User: The target is a YlxR family protein from Arthrobacter.

Target sequence: MALEWIGLMSLRHQPVRTCIGCRGRDDQANLVRWSAVNHGGVSVAEVDLRRRLMGRGAWLHPRPSCVELALKRKAFNRAFRGAVDTRGVEHWLHTLQEVSTSEPPA

Starting nanobody sequence: QVQLVESGGGLVQAGGSLRLSCAASGRKLSIYSVGWFRQAPGKEREIVGAIQAYNENTYYADSVRGRVTISRDYAQNTVYLQMNSLKPEDTAVYYCAATRRFPLRSLLRPSDYNYWGQGTQVTVSS

All structures here are predicted, and every change in binding is computed from them rather than measured.

With each chain numbered sequentially, the first trial makes Y54→L and F102→Y in the binder. Y54, in CDR2, rests against target V32, P62, W92 and L96 and hydrogen-bonds to W92. F102, in CDR3, meets target N30, L31, V32 and P62. What happens?

Reply: Predicted affinity is far lower, and no reliable binding pose emerges. Leucine may cover this hydrophobic patch less well than a ring, or the added hydroxyl at 102 may fit poorly. The starting design remains the template, the one each trial builds on.

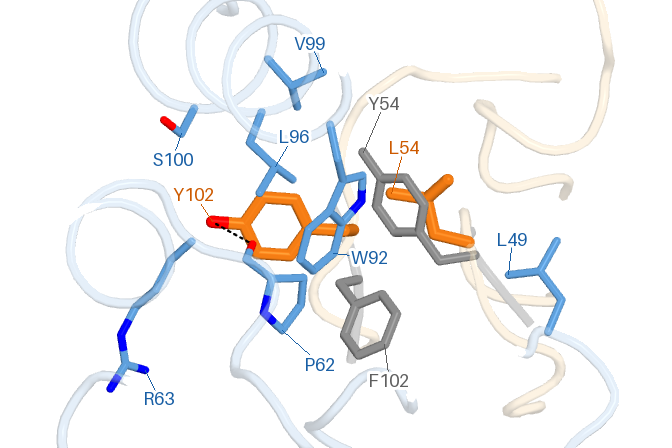
Y54→L and F102→Y near target P62, W92 and L96, with old side chains gray, new ones orange and target residues blue. Each close-up shows one of several predicted models, with close polar atoms joined by dashes; some don't hold up in repeat predictions, and the text doesn't count them.

User: What about R27→H with P103→T? In CDR1, R27 forms a salt bridge with target E98, while P103 in CDR3 grazes target N30.

Reply: The pair has lower predicted affinity and an uncertain pose, so it is dropped. Histidine is shorter than arginine and mostly neutral, which could cost the salt bridge, though threonine may also alter CDR3.

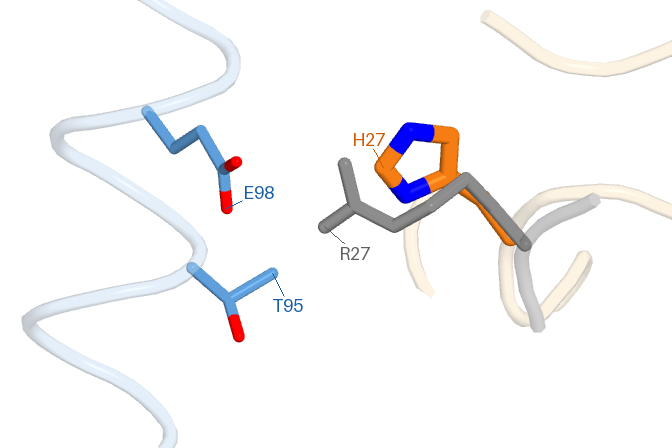
R27→H beside target T95 and E98.

User: N57 in CDR2 hydrogen-bonds to target R51. How does N57→S fare?

Reply: Predicted affinity is much lower, and the template stays. The binder cannot be placed with confidence, but serine may simply be too small to reach the target from here.

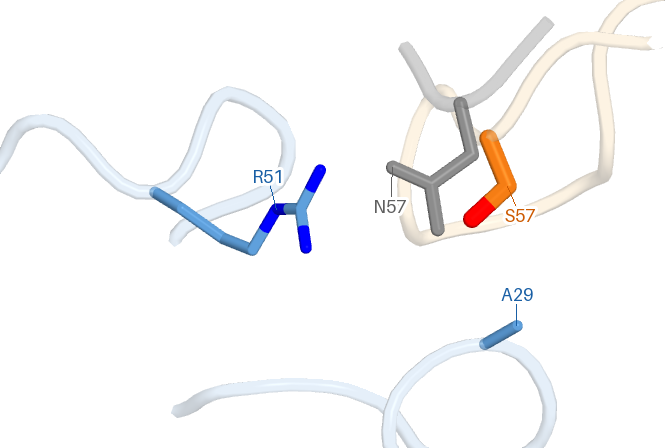
N57→S with target A29 and R51.

User: And Y54→F alone, removing the hydroxyl that bonds to target W92?

Reply: Predicted affinity is essentially unchanged, so the template keeps Y54. Phenylalanine loses the hydrogen bond but still lies against target V32, P62, W92 and L96. This suggests that the ring does the useful work and the hydroxyl is dispensable.

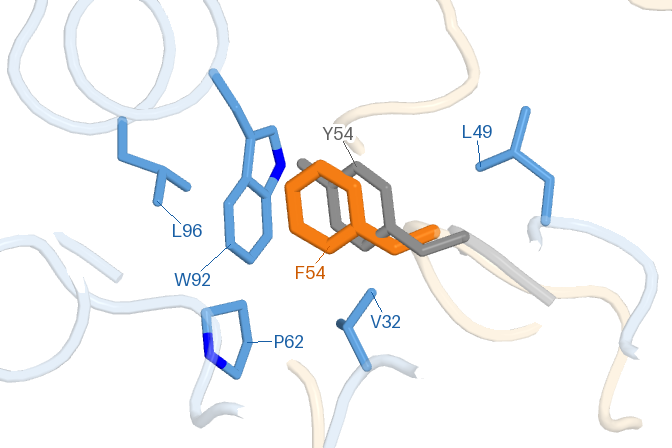
Y54→F among target V32, P62, W92 and L96.

User: Suppose Y54→F, on that same patch, comes with R27→L and L104→E. R27 pairs with target E98, and L104 in CDR3 brushes target L11.

Reply: That combination gives far lower predicted affinity, with no dependable pose, and is discarded. Since Y54→F is neutral alone, suspicion falls on the other two. Leucine cannot form a salt bridge, and glutamate brings a charge near a nonpolar target side chain.

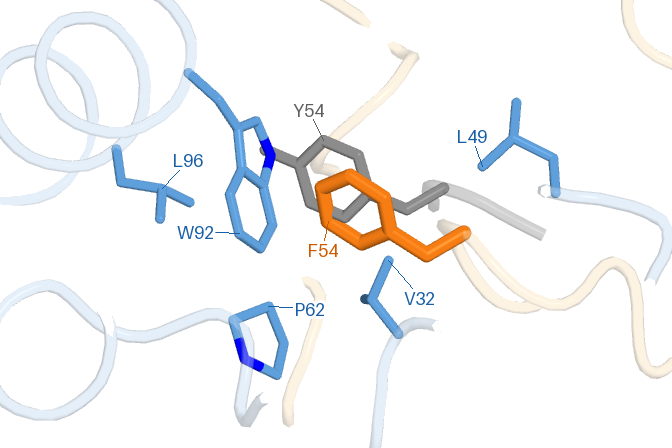
Y54→F with target V32, L49, P62, W92 and L96.

User: Another trial combines Y54→F, N57→F and Y115→F. Y54 and N57 hydrogen-bond to target W92 and R51 respectively, while Y115 in CDR3 has no consistent partner. What is the result?

Reply: Predicted affinity is higher, and all three substitutions enter the template. In a shifted pose, F54 contacts target V32, W92 and L96, F57 spreads over Q14, Q28, A29 and R51, and F115 reaches E103. Binder N55 gains hydrogen bonds to the backbone of target A29 and L31, and bonds through its own backbone to R51. Binder F102 loses touch with target L31. The broader packing at 57 plausibly helps, but the trial does not isolate it.

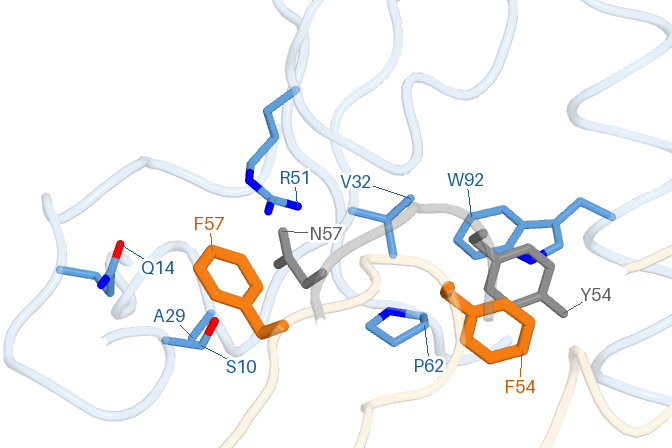
Y54→F and N57→F amid target Q14, A29, V32, R51 and W92.

User: Y59 in CDR2 makes only glancing contact with target G7. What does Y59→W do?

Reply: It leaves predicted affinity far lower, so Y59 stays. No trustworthy pose results, and so faint an original contact does not explain the loss.

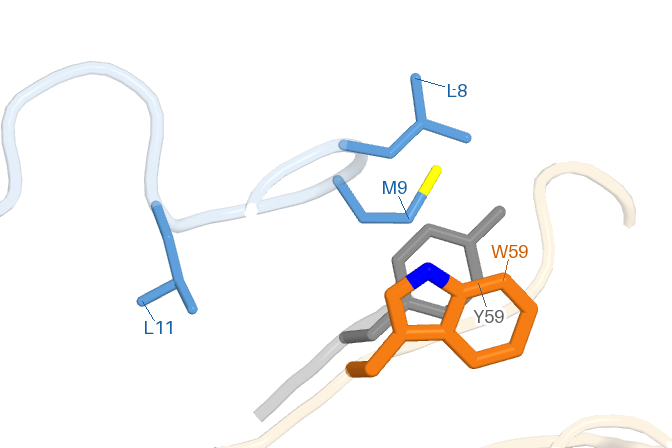
Y59→W near target L8, M9 and L11.

User: What of F57→D, replacing the ring that lies across target Q14, Q28, A29 and R51?

Reply: Much lower predicted affinity follows, with the pose unresolved, and F57 is kept. Although aspartate could in principle pair with target R51, it offers little packing surface and is costly to strip of water. Like serine, it may be too small for this spot.

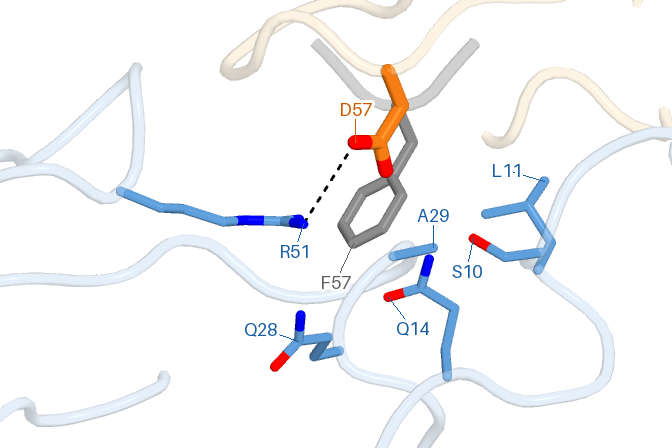
F57→D facing target Q14, Q28, A29 and R51.

User: How about F57→Y at that site, together with Y32→R? Y32 in CDR1 just reaches target E103.

Reply: Predicted affinity is far lower, and neither substitution is retained. With no clear pose, the cause is open: the hydroxyl at 57 might be buried without a partner, or CDR1 might need the ring at 32.

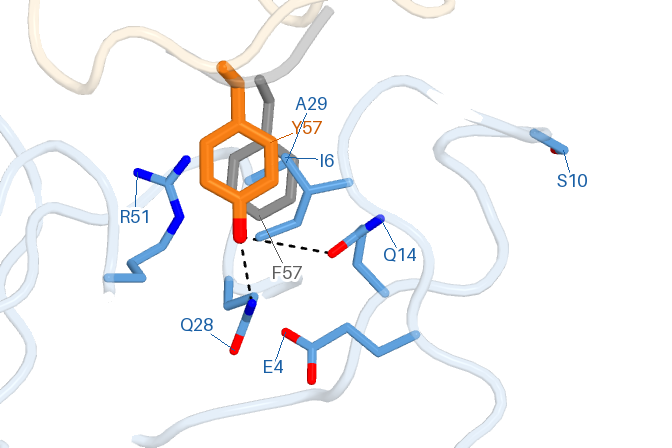
F57→Y with target S10, Q14, Q28, A29 and R51.

User: And if Y32→P alone replaces that light contact with target E103?

Reply: The variant's predicted affinity is much lower, its pose is doubtful, and the template holds. The contact itself hardly accounts for this. Proline restricts the backbone and removes the aromatic ring, so Y32 may matter for supporting the binding loops.

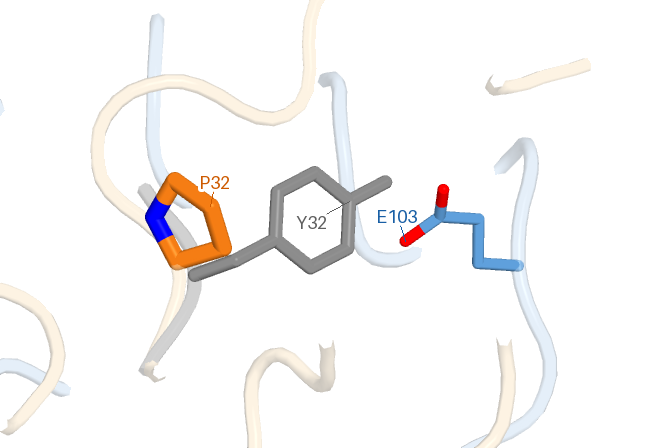
Y32→P laid onto the earlier design's pose, beside target E103.

User: Consider E56→W and T58→V in CDR2, plus R100→V in CDR3. E56 lies against target R50 in a salt bridge, T58 hydrogen-bonds to the backbone of target G7, and R100 leans on target V99.

Reply: Together they give far lower predicted affinity and no reliable pose, so none is carried forward. Tryptophan removes the charge that complements target R50, and valine at 58 lacks threonine's hydroxyl. Either loss could matter, as could the branched side chain at 100.

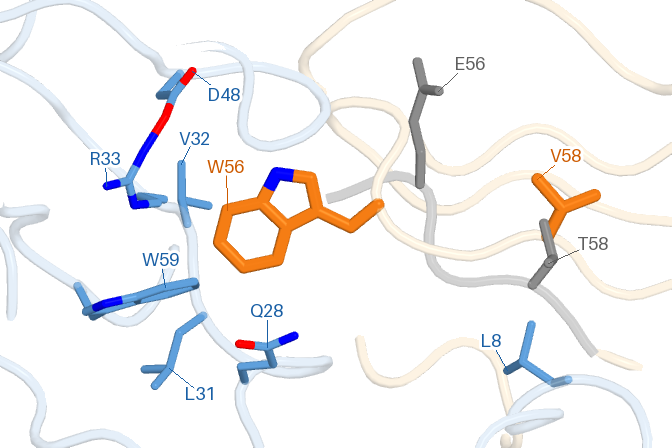
E56→W and T58→V near target L8, Q28, R33 and D48.

User: P103 still only skims target N30. What comes of P103→G?

Reply: This time predicted affinity is higher, and G103 joins the template. Glycine also makes little contact with N30, but the pose moves. Binder R100 gains a salt bridge with target E103, and the backbone of binder L104 hydrogen-bonds to target N30. Meanwhile, target R51 loses its hydrogen bond to binder N55 and its packing with F57. Removing proline's rigid ring probably lets CDR3 settle into a better fit, so the benefit appears at neighbouring residues.

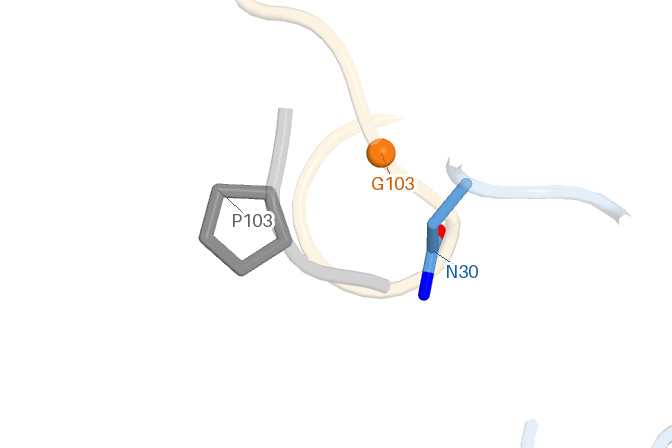
P103→G next to target N30.

User: F57 now contacts target L11, Q14 and A29. L104 rests on target L11 and A29, besides its backbone bond to N30. What happens with F57→W and L104→S?

Reply: Predicted affinity ends up far lower, with no convincing pose, and the template is unchanged. Tryptophan may be too bulky, while serine gives up leucine's nonpolar surface. Both positions share target L11 and A29, so the pair may disturb one patch from two sides.

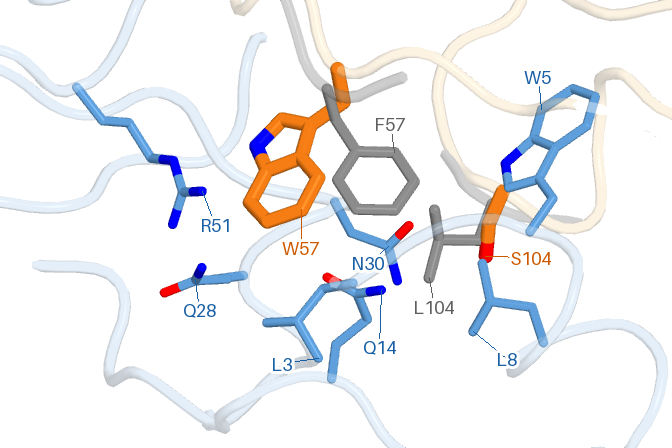
F57→W and L104→S with target Q14, Q28, N30 and R51.

User: What about N55→H with G103→Q? N55 in CDR2 hydrogen-bonds to the backbone of target A29 and L31, and G103 lightly touches target N30.

Reply: For this pair, predicted affinity is much lower and the pose uncertain, so N55 and G103 stay. Histidine may not reproduce the geometry of asparagine's amide, which can both donate and accept backbone hydrogen bonds. Glutamine may also take away the freedom that glycine gives CDR3.

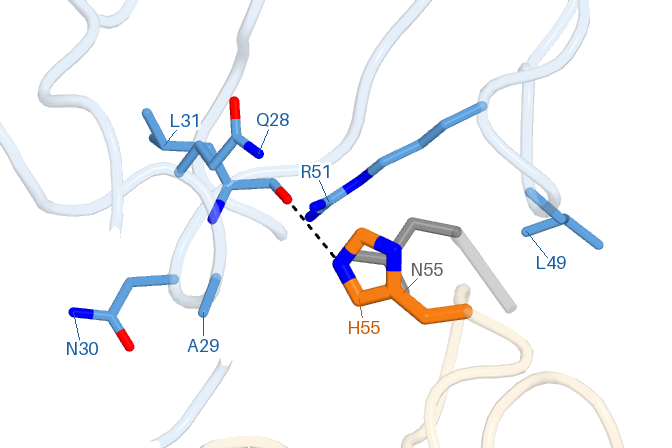
N55→H beside target A29, N30, L31 and R51.

User: Take F54→W with R100→G. F54 currently sits against target P62, W92 and L96, and R100 lies along target E103 and forms a salt bridge with it.

Reply: The result is higher predicted affinity, and both substitutions pass into the template. The pose shifts, with W54 contacting target V32, W92 and T95, and G100 hydrogen-bonding through its backbone to target E103. Three earlier contacts return: binder R27 pairs with target E98, binder I31 meets target T95, and the backbone of binder N55 bonds to target R51. The larger ring may suit the hydrophobic patch, and glycine may let CDR3 approach more closely, but their contributions cannot be separated.

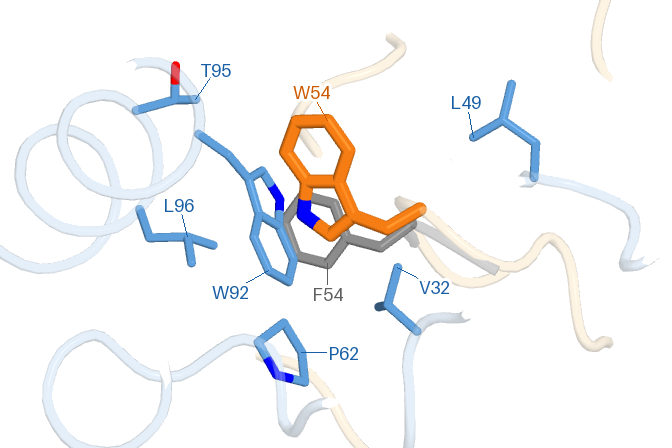
F54→W among target V32, P62, W92, T95 and L96.

User: T99 in CDR3 hydrogen-bonds to target E103. How does T99→P turn out?

Reply: Predicted affinity is far lower, no dependable pose is found, and T99 is retained. Proline has neither a hydroxyl nor a backbone NH to donate a hydrogen bond, and it may also bend the loop away from target E103.

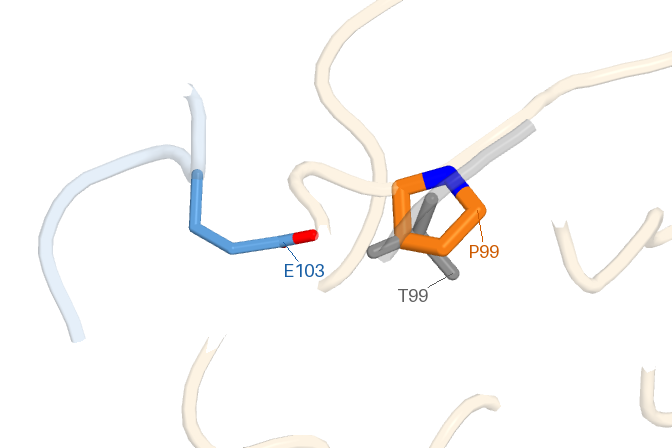
T99→P laid onto the earlier design's pose, near target E103.

User: Which design is best overall?

Reply: It is the template carrying Y54→W, N57→F, R100→G, P103→G and Y115→F. Its predicted affinity is far higher than the starting design's, and its interface is modelled with confidence.

Final sequence: QVQLVESGGGLVQAGGSLRLSCAASGRKLSIYSVGWFRQAPGKEREIVGAIQAWNEFTYYADSVRGRVTISRDYAQNTVYLQMNSLKPEDTAVYYCAATGRFGLRSLLRPSDYNFWGQGTQVTVSS

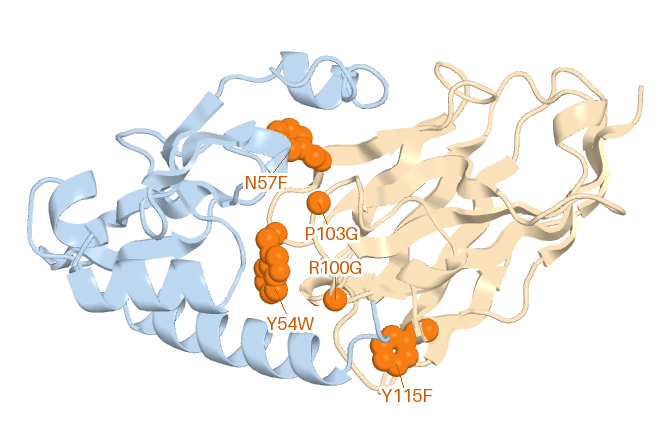
The whole final complex, with the target pale blue, the binder pale orange and side chains that differ from the start as orange spheres.

User: What does this target want from a binder?

Reply: The predictions favor a CDR2 that combines aromatic packing with well-placed polar groups. Position 54 suits a ring, tryptophan in the best design, against target V32, W92 and T95. Phenylalanine at 57 covers target Q14, Q28, A29 and R51. Between them, N55 offers a small amide to the target backbone, and E56 a negative charge to target R50.

In CDR3, they favor glycine at 103 and, at least alongside W54, at 100. Binder T99, G100 and R101 surround target E103 with hydrogen bonds and a salt bridge, while F102 rests on target N30 and P62. In CDR1, positively charged R27 pairs with target E98, and I31 and Y32 give nonpolar cover to target V99.

The predictions argue against serine or aspartate at 57, tryptophan at 59, and proline at 32 or 99. Leucine at 54, rings larger than phenylalanine at 57, polar residues at 104, and replacements of R27, N55 or E56 also look unfavorable, though that evidence comes only from combined substitutions.